Nanobody substitutions against a Sutterella DUF4878 protein

The target was a DUF4878 domain-containing protein from Sutterella, possibly just one of its domains. The binding site combined a helical face, including Glu65, Ile68 and Lys72, with loops carrying Pro58, Asp60 and the stretch from Thr139 to Leu142.

Target sequence: MINRRRFIQASALLIAGTSTLALTGCGSPKTPEDVACAFVRALYRGDAAEATKFFHVPADAKGAEVKIAEAKISESAAQAKDSASKQGGLRDVSIMEPVAKEAIEAGKCRARVKVAFGNGSSKVETAQLIKTEKGWLVTFGL

Starting nanobody: DVQLQESGGGLVQAGGSLRLSCAASGSLSNFLYVGWWRQAPGKEREFVARIAIGVPPVLADSVKGRFTISIDSAENTLALQMNRLKPEDTAVYYCFAYGVDKYWGQGTQVTVSS

Residues were numbered sequentially along each chain, without an antibody numbering scheme. All structures and outcomes were computed, and nothing was measured in a laboratory. Each variant was compared with the parent sequence, meaning the best design up to that point.

The first variant put glycine in place of Ser29, a CDR1 residue whose backbone hydrogen-bonded to target Lys72. Variant and parent were predicted to bind about equally well. Glycine kept the bond, which needed no side chain, but the parent was retained.

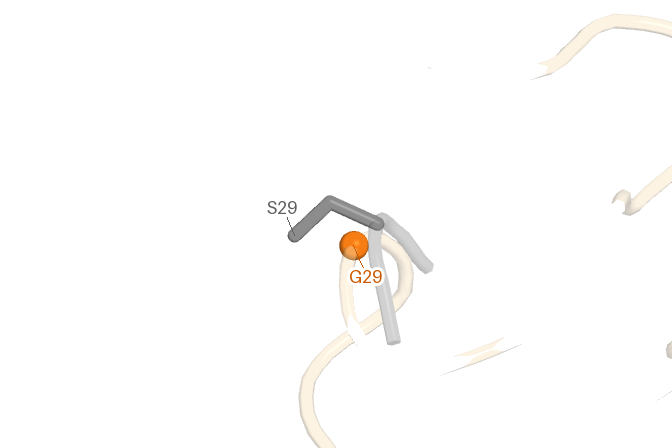
Glycine in place of Ser29, with no target residue near enough to draw; close-ups show old side chains gray, new ones orange and target residues blue. Here and below, any dashes link polar atoms that lie close in one sampled model; only those that persist from model to model count as bonds in the text.

In CDR3, lysine, tryptophan and serine went in place of Tyr98, Gly99 and Val100. On the target, Tyr98 had contacted Pro58, Asp60 and Glu65, Gly99 had grazed Pro58, Phe140 and Gly141, and Val100 had rested against Ile130, Thr139 and Leu142. These substitutions yielded a binder predicted to grip less firmly. No reliable pose emerged, and either lost packing or crowding by tryptophan could have been responsible.

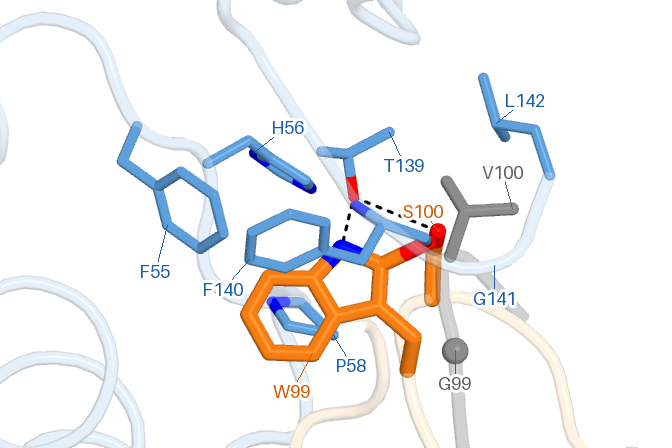
Tryptophan at 99 and serine at 100, with target Pro58 and Thr139 to Leu142.

Another variant had tyrosine in place of Phe31, glycine in place of Leu32 and phenylalanine in place of Val55. Phe31 had contacted target Lys72 and Gly141, Leu32 had nestled among target Glu65, Ile68, Ala69 and Phe140, and Val55 in CDR2 had met that same Ile68. The combination was a large predicted downgrade, with no dependable pose. Losing the leucine that spanned helix and loop was a plausible cause, though it was not isolated.

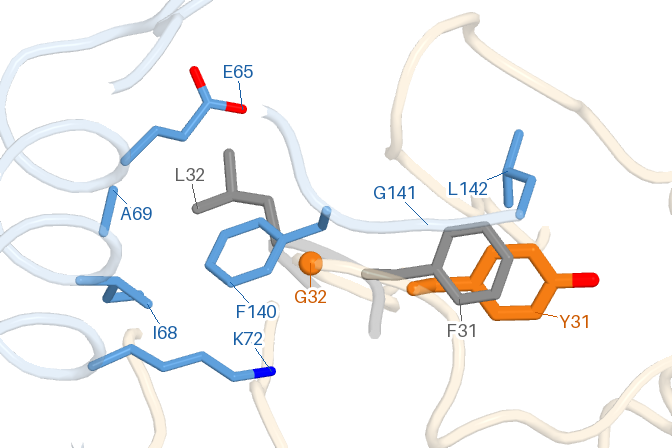
Tyrosine at 31 and glycine at 32, with target Glu65, Ile68, Ala69, Lys72 and Phe140.

Methionine was evaluated in place of Phe31, which lay against target Gly141 and made a backbone hydrogen bond to target Lys72. The result was predicted to be about as tight a binder as the parent, which was kept. Both contacts survived, although binder Val55 lost touch with target Ile68. A flexible, nonpolar chain apparently could stand in for the ring.

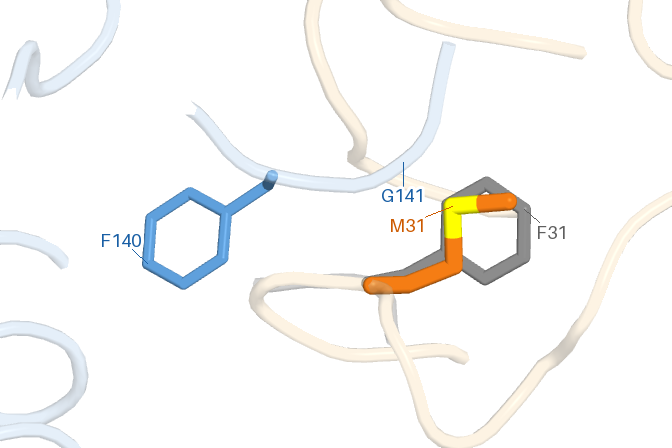
Methionine in place of Phe31, with target Phe140 and Gly141.

Arginine in place of Ser29 came with glutamate in place of Ile53 and alanine in place of Gly54. Ser29 had its backbone bond to target Lys72, while the two CDR2 residues had no lasting target contact. This variant was predicted to bind far more tightly and became the parent sequence.

Ala54 now sat against target Ala71, Lys72 and Glu75, and its backbone hydrogen-bonded to Glu75. Glu53 only brushed the helix, Arg29 kept the backbone bond, and binder Tyr33 lost a hydrogen bond to target Glu65. A small methyl group fitting against the helix offered a likely explanation, but the credit belonged to the set.

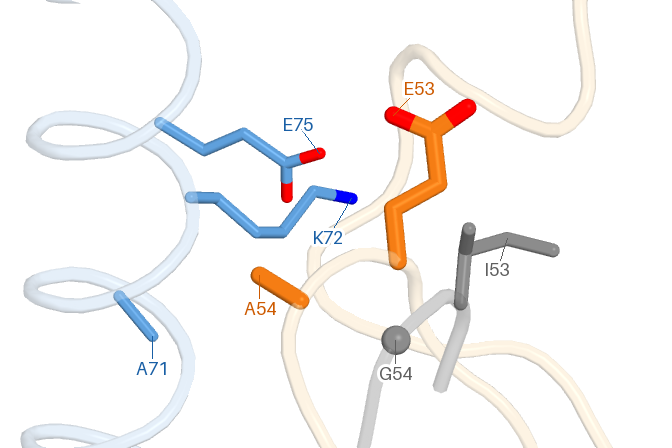
Alanine at 54 and glutamate at 53, with target Ala71, Lys72 and Glu75.

Lysine was then put in place of Tyr103, which had grazed target Gly141 and Leu142 from the end of CDR3. This yielded a binder predicted to grip much more firmly, and it was carried forward as the parent sequence.

Lys103 itself made no persistent target contact. Elsewhere, binder Asn30 gained packing and a backbone hydrogen bond with target Gln128, binder Tyr98 settled against target Asp60, and binder Arg29 lost its bond to target Lys72. Removing the ring may have let the loops seat differently, though the contacts did not establish why.

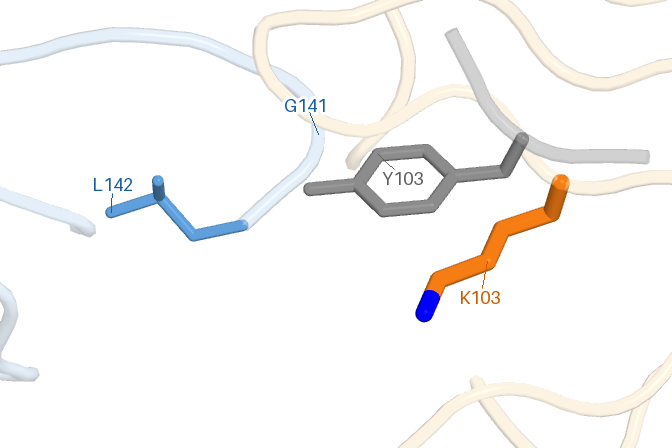
Lysine in place of Tyr103, with target Gly141 and Leu142.

Leucines went in place of Val55 and Gly99, and arginine in place of Lys102. Val55 had touched target Ile68, Gly99 had skimmed the target loops, and Lys102 had formed a salt bridge with target Asp60. Together these were a steep downgrade to predicted binding, leaving no credible pose. Two substitutions were chemically conservative, so suspicion fell on the new bulk at 99, without proof.

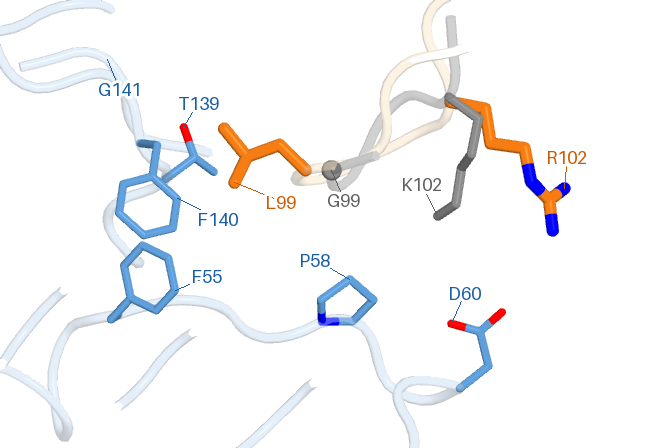
Leucine at 99 and arginine at 102, with target Pro58, Asp60, Phe140 and Gly141.

Aspartate alone was evaluated in place of Gly99, which lay close to target Pro58, Phe140 and Gly141. It gave a far looser predicted binder. Asp99 grazed only Pro58. Binder Asn30 lost target Gln128 and binder Phe31 lost target Gly141, although binder Tyr33 regained its bond to target Glu65. A charged side chain probably fitted poorly in this narrow, largely nonpolar space.

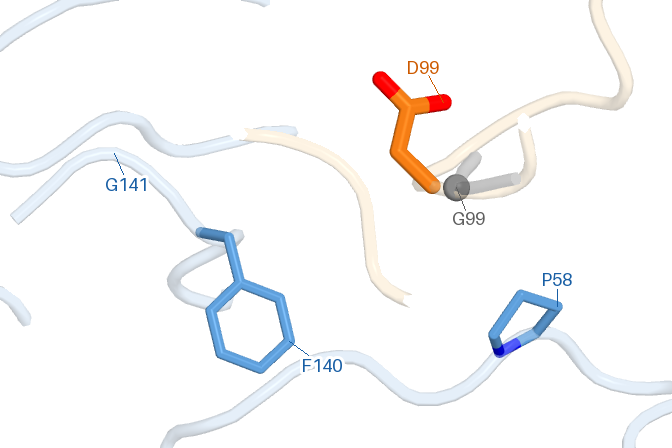
Aspartate in place of Gly99, with target Pro58, Phe140 and Gly141.

Glutamate, one carbon longer, was also put in place of Gly99 beside those same target residues. This variant was predicted to bind much more weakly than the parent, and no trustworthy pose was found. Extra reach did not help, suggesting that the position lacked room, disfavored negative charge or needed glycine's backbone flexibility.

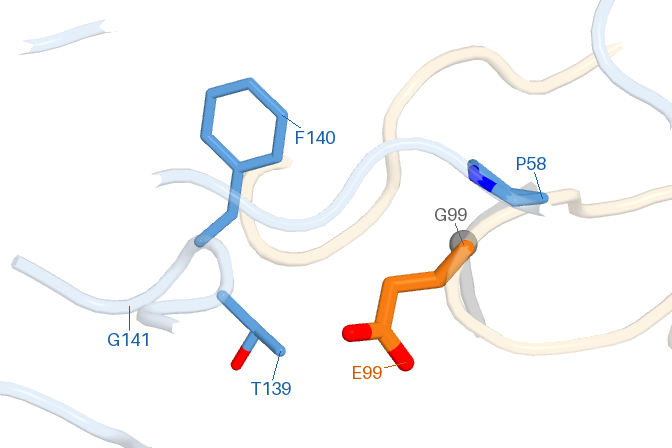
Glutamate in place of Gly99, with target Pro58 and Thr139 to Gly141.

Arginine went in place of Tyr33, a CDR1 residue resting against target Glu65. This yielded a binder expected to grip far less firmly, with no well-defined pose. Although arginine could in principle have paired with the glutamate, the flat ring may have supplied packing that a flexible, charged chain could not.

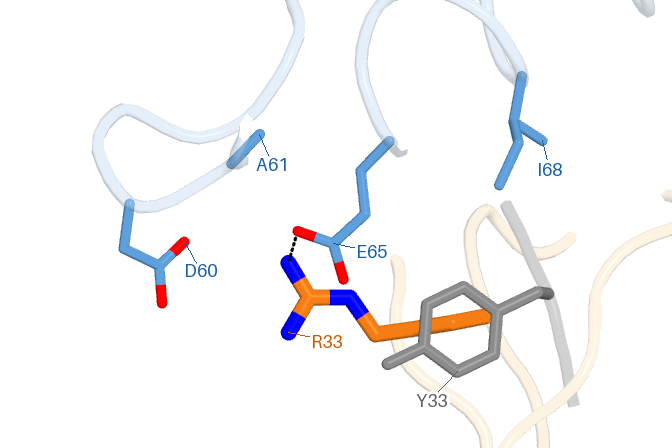
Arginine in place of Tyr33, with target Asp60, Ala61, Glu65 and Ile68.

Proline, threonine and leucine went in place of Ala54, Tyr98 and Gly99. Ala54 had bonded to target Glu75, Tyr98 had hydrogen-bonded to target Asp60 and the backbone of Ala61, and Gly99 had skimmed the target loops. The set was a major predicted downgrade, and its pose was uncertain. Each substitution had a possible cost: proline lacked a backbone hydrogen to donate, threonine lacked tyrosine's reach, and leucine added bulk.

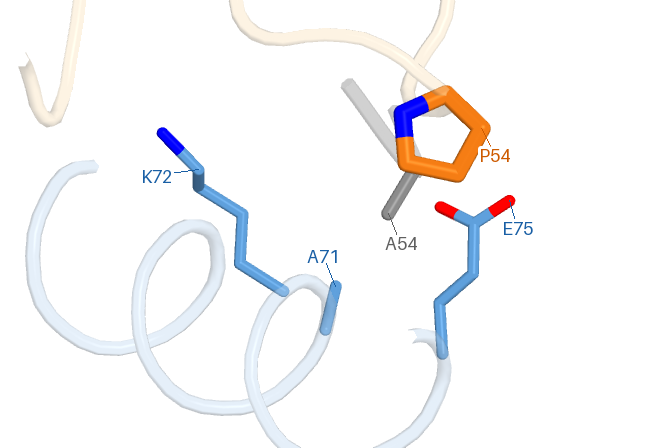
Proline in place of Ala54, overlaid on the parent's pose, with target Ala71, Lys72 and Glu75.

Glycine, serine and glutamine were evaluated in place of Asn30, Gly99 and Val100. Asn30 had engaged target Gln128 and Gly141, and Gly99 had grazed the loops. Val100 had contacted target Pro58, Ile130, Thr139 and Leu142, with backbone bonds to Phe140 and Gly141. The result was a much looser predicted binder.

Gly30 kept only the Gly141 bond. Ser99 hydrogen-bonded to target Gly141, and Gln100 to target His56, but Gln100 retained packing only with target Ile130. Both its backbone bonds vanished, as did one from binder Asp101 to target Gly141. The new polar contacts apparently could not replace the lost packing and backbone pairing.

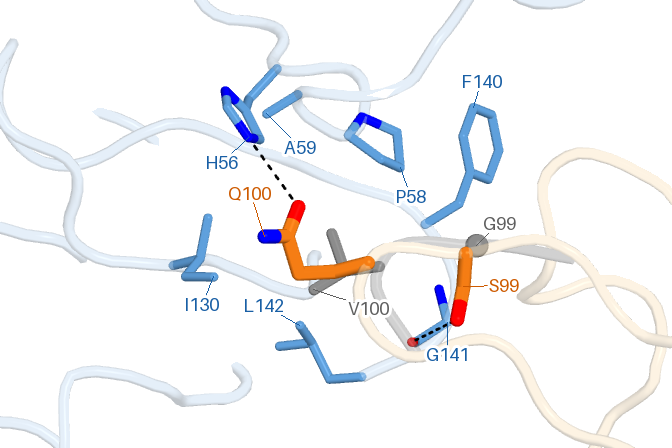
Glutamine at 100 and serine at 99, with target His56, Pro58, Ile130 and Gly141.

Leucine in place of Phe31 came with proline in place of Arg50 and asparagine in place of Asp101. Phe31 had contacted target Lys72 and Gly141, Arg50 in CDR2 had brushed target Ala64 and Ile68, and Asp101 had formed a salt bridge with target Lys108. The variant was predicted to bind far more weakly and had no reliable pose. Asparagine removed a charge and proline might have distorted a strand, but the contributions were not separable.

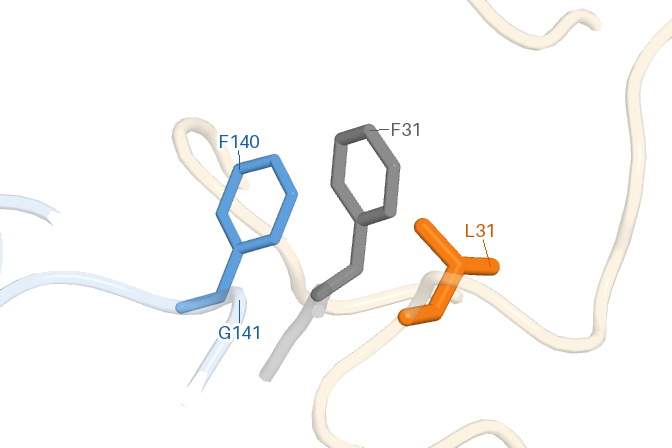
Leucine in place of Phe31, with target Phe140 and Gly141.

Leucine went in place of Glu53, glycine in place of Ala54 and tyrosine in place of Lys103. Glu53 had brushed the target helix, Ala54 had fitted against it, and Lys103 had made no lasting contact. This yielded a far less firm predicted grip. Leu53 only grazed target Lys72, Gly54 left the helix, and Tyr103 skimmed target Gly141. Binder Asn30 also lost target Gln128. These reversals were consistent with the earlier gains, without isolating position 54.

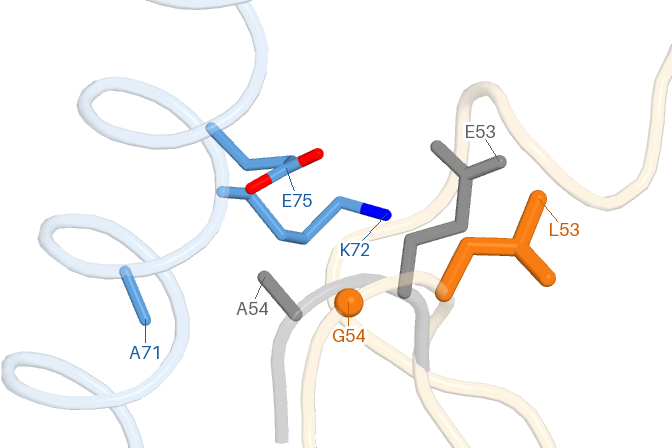
Glycine at 54 and leucine at 53, with target Ala71, Lys72 and Glu75.

Leucine was put on its own in place of Phe31, the neighbor of target Lys72 and Gly141. It was a downgrade to predicted binding. Leu31 kept both contacts and added target Leu142. Although other contacts formed too, binder Asn30 lost target Gln128 and binder Leu32 lost a backbone bond to target Lys72. Branched leucine may have shifted CDR1 in a way that methionine, tested in an earlier parent, had not.

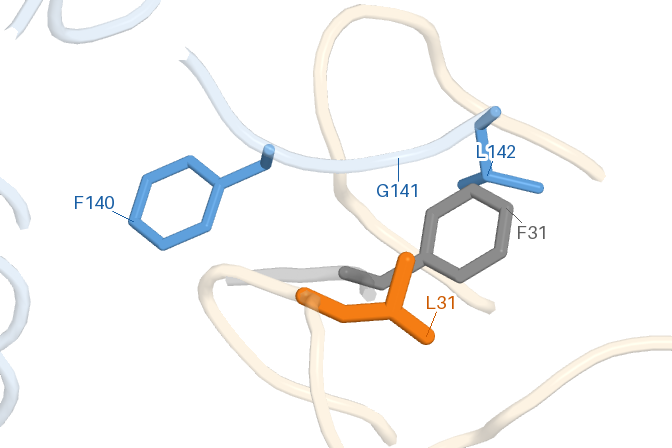
Leucine in place of Phe31, with target Phe140, Gly141 and Leu142.

The best design overall carried Arg29, Glu53, Ala54 and Lys103. It was predicted to bind far better than the starting nanobody, with a confidently modelled interface.

Final sequence: DVQLQESGGGLVQAGGSLRLSCAASGSLRNFLYVGWWRQAPGKEREFVARIAEAVPPVLADSVKGRFTISIDSAENTLALQMNRLKPEDTAVYYCFAYGVDKKWGQGTQVTVSS

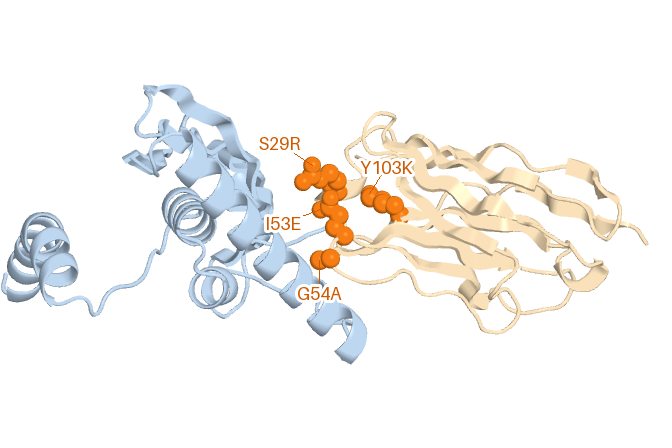
The final complex, with the target pale blue, the binder pale orange and side chains that differ from the start as orange spheres.

The predictions favored a binder that held the target's helix and loops together. Along the helix, they favored nonpolar Leu32 and Val55 against target Ile68, aromatic Tyr33 against target Glu65, and small Ala54 beside target Glu75. Binder position 31 suited phenylalanine, with methionine tolerated in the starting design, while Asn30 reached target Gln128.

In CDR3, they favored Tyr98 by target Pro58 and Asp60, glycine at 99, and compact, nonpolar Val100 pairing its backbone with the target loop. Binder Asp101 and Lys102 supplied charges opposite to target Lys108 and Asp60, and lysine was preferred to tyrosine at 103. Several of these preferences rested only on combined substitutions. The clearest things to avoid were acidic side chains at 99, arginine at 33 and, less severely, leucine at 31.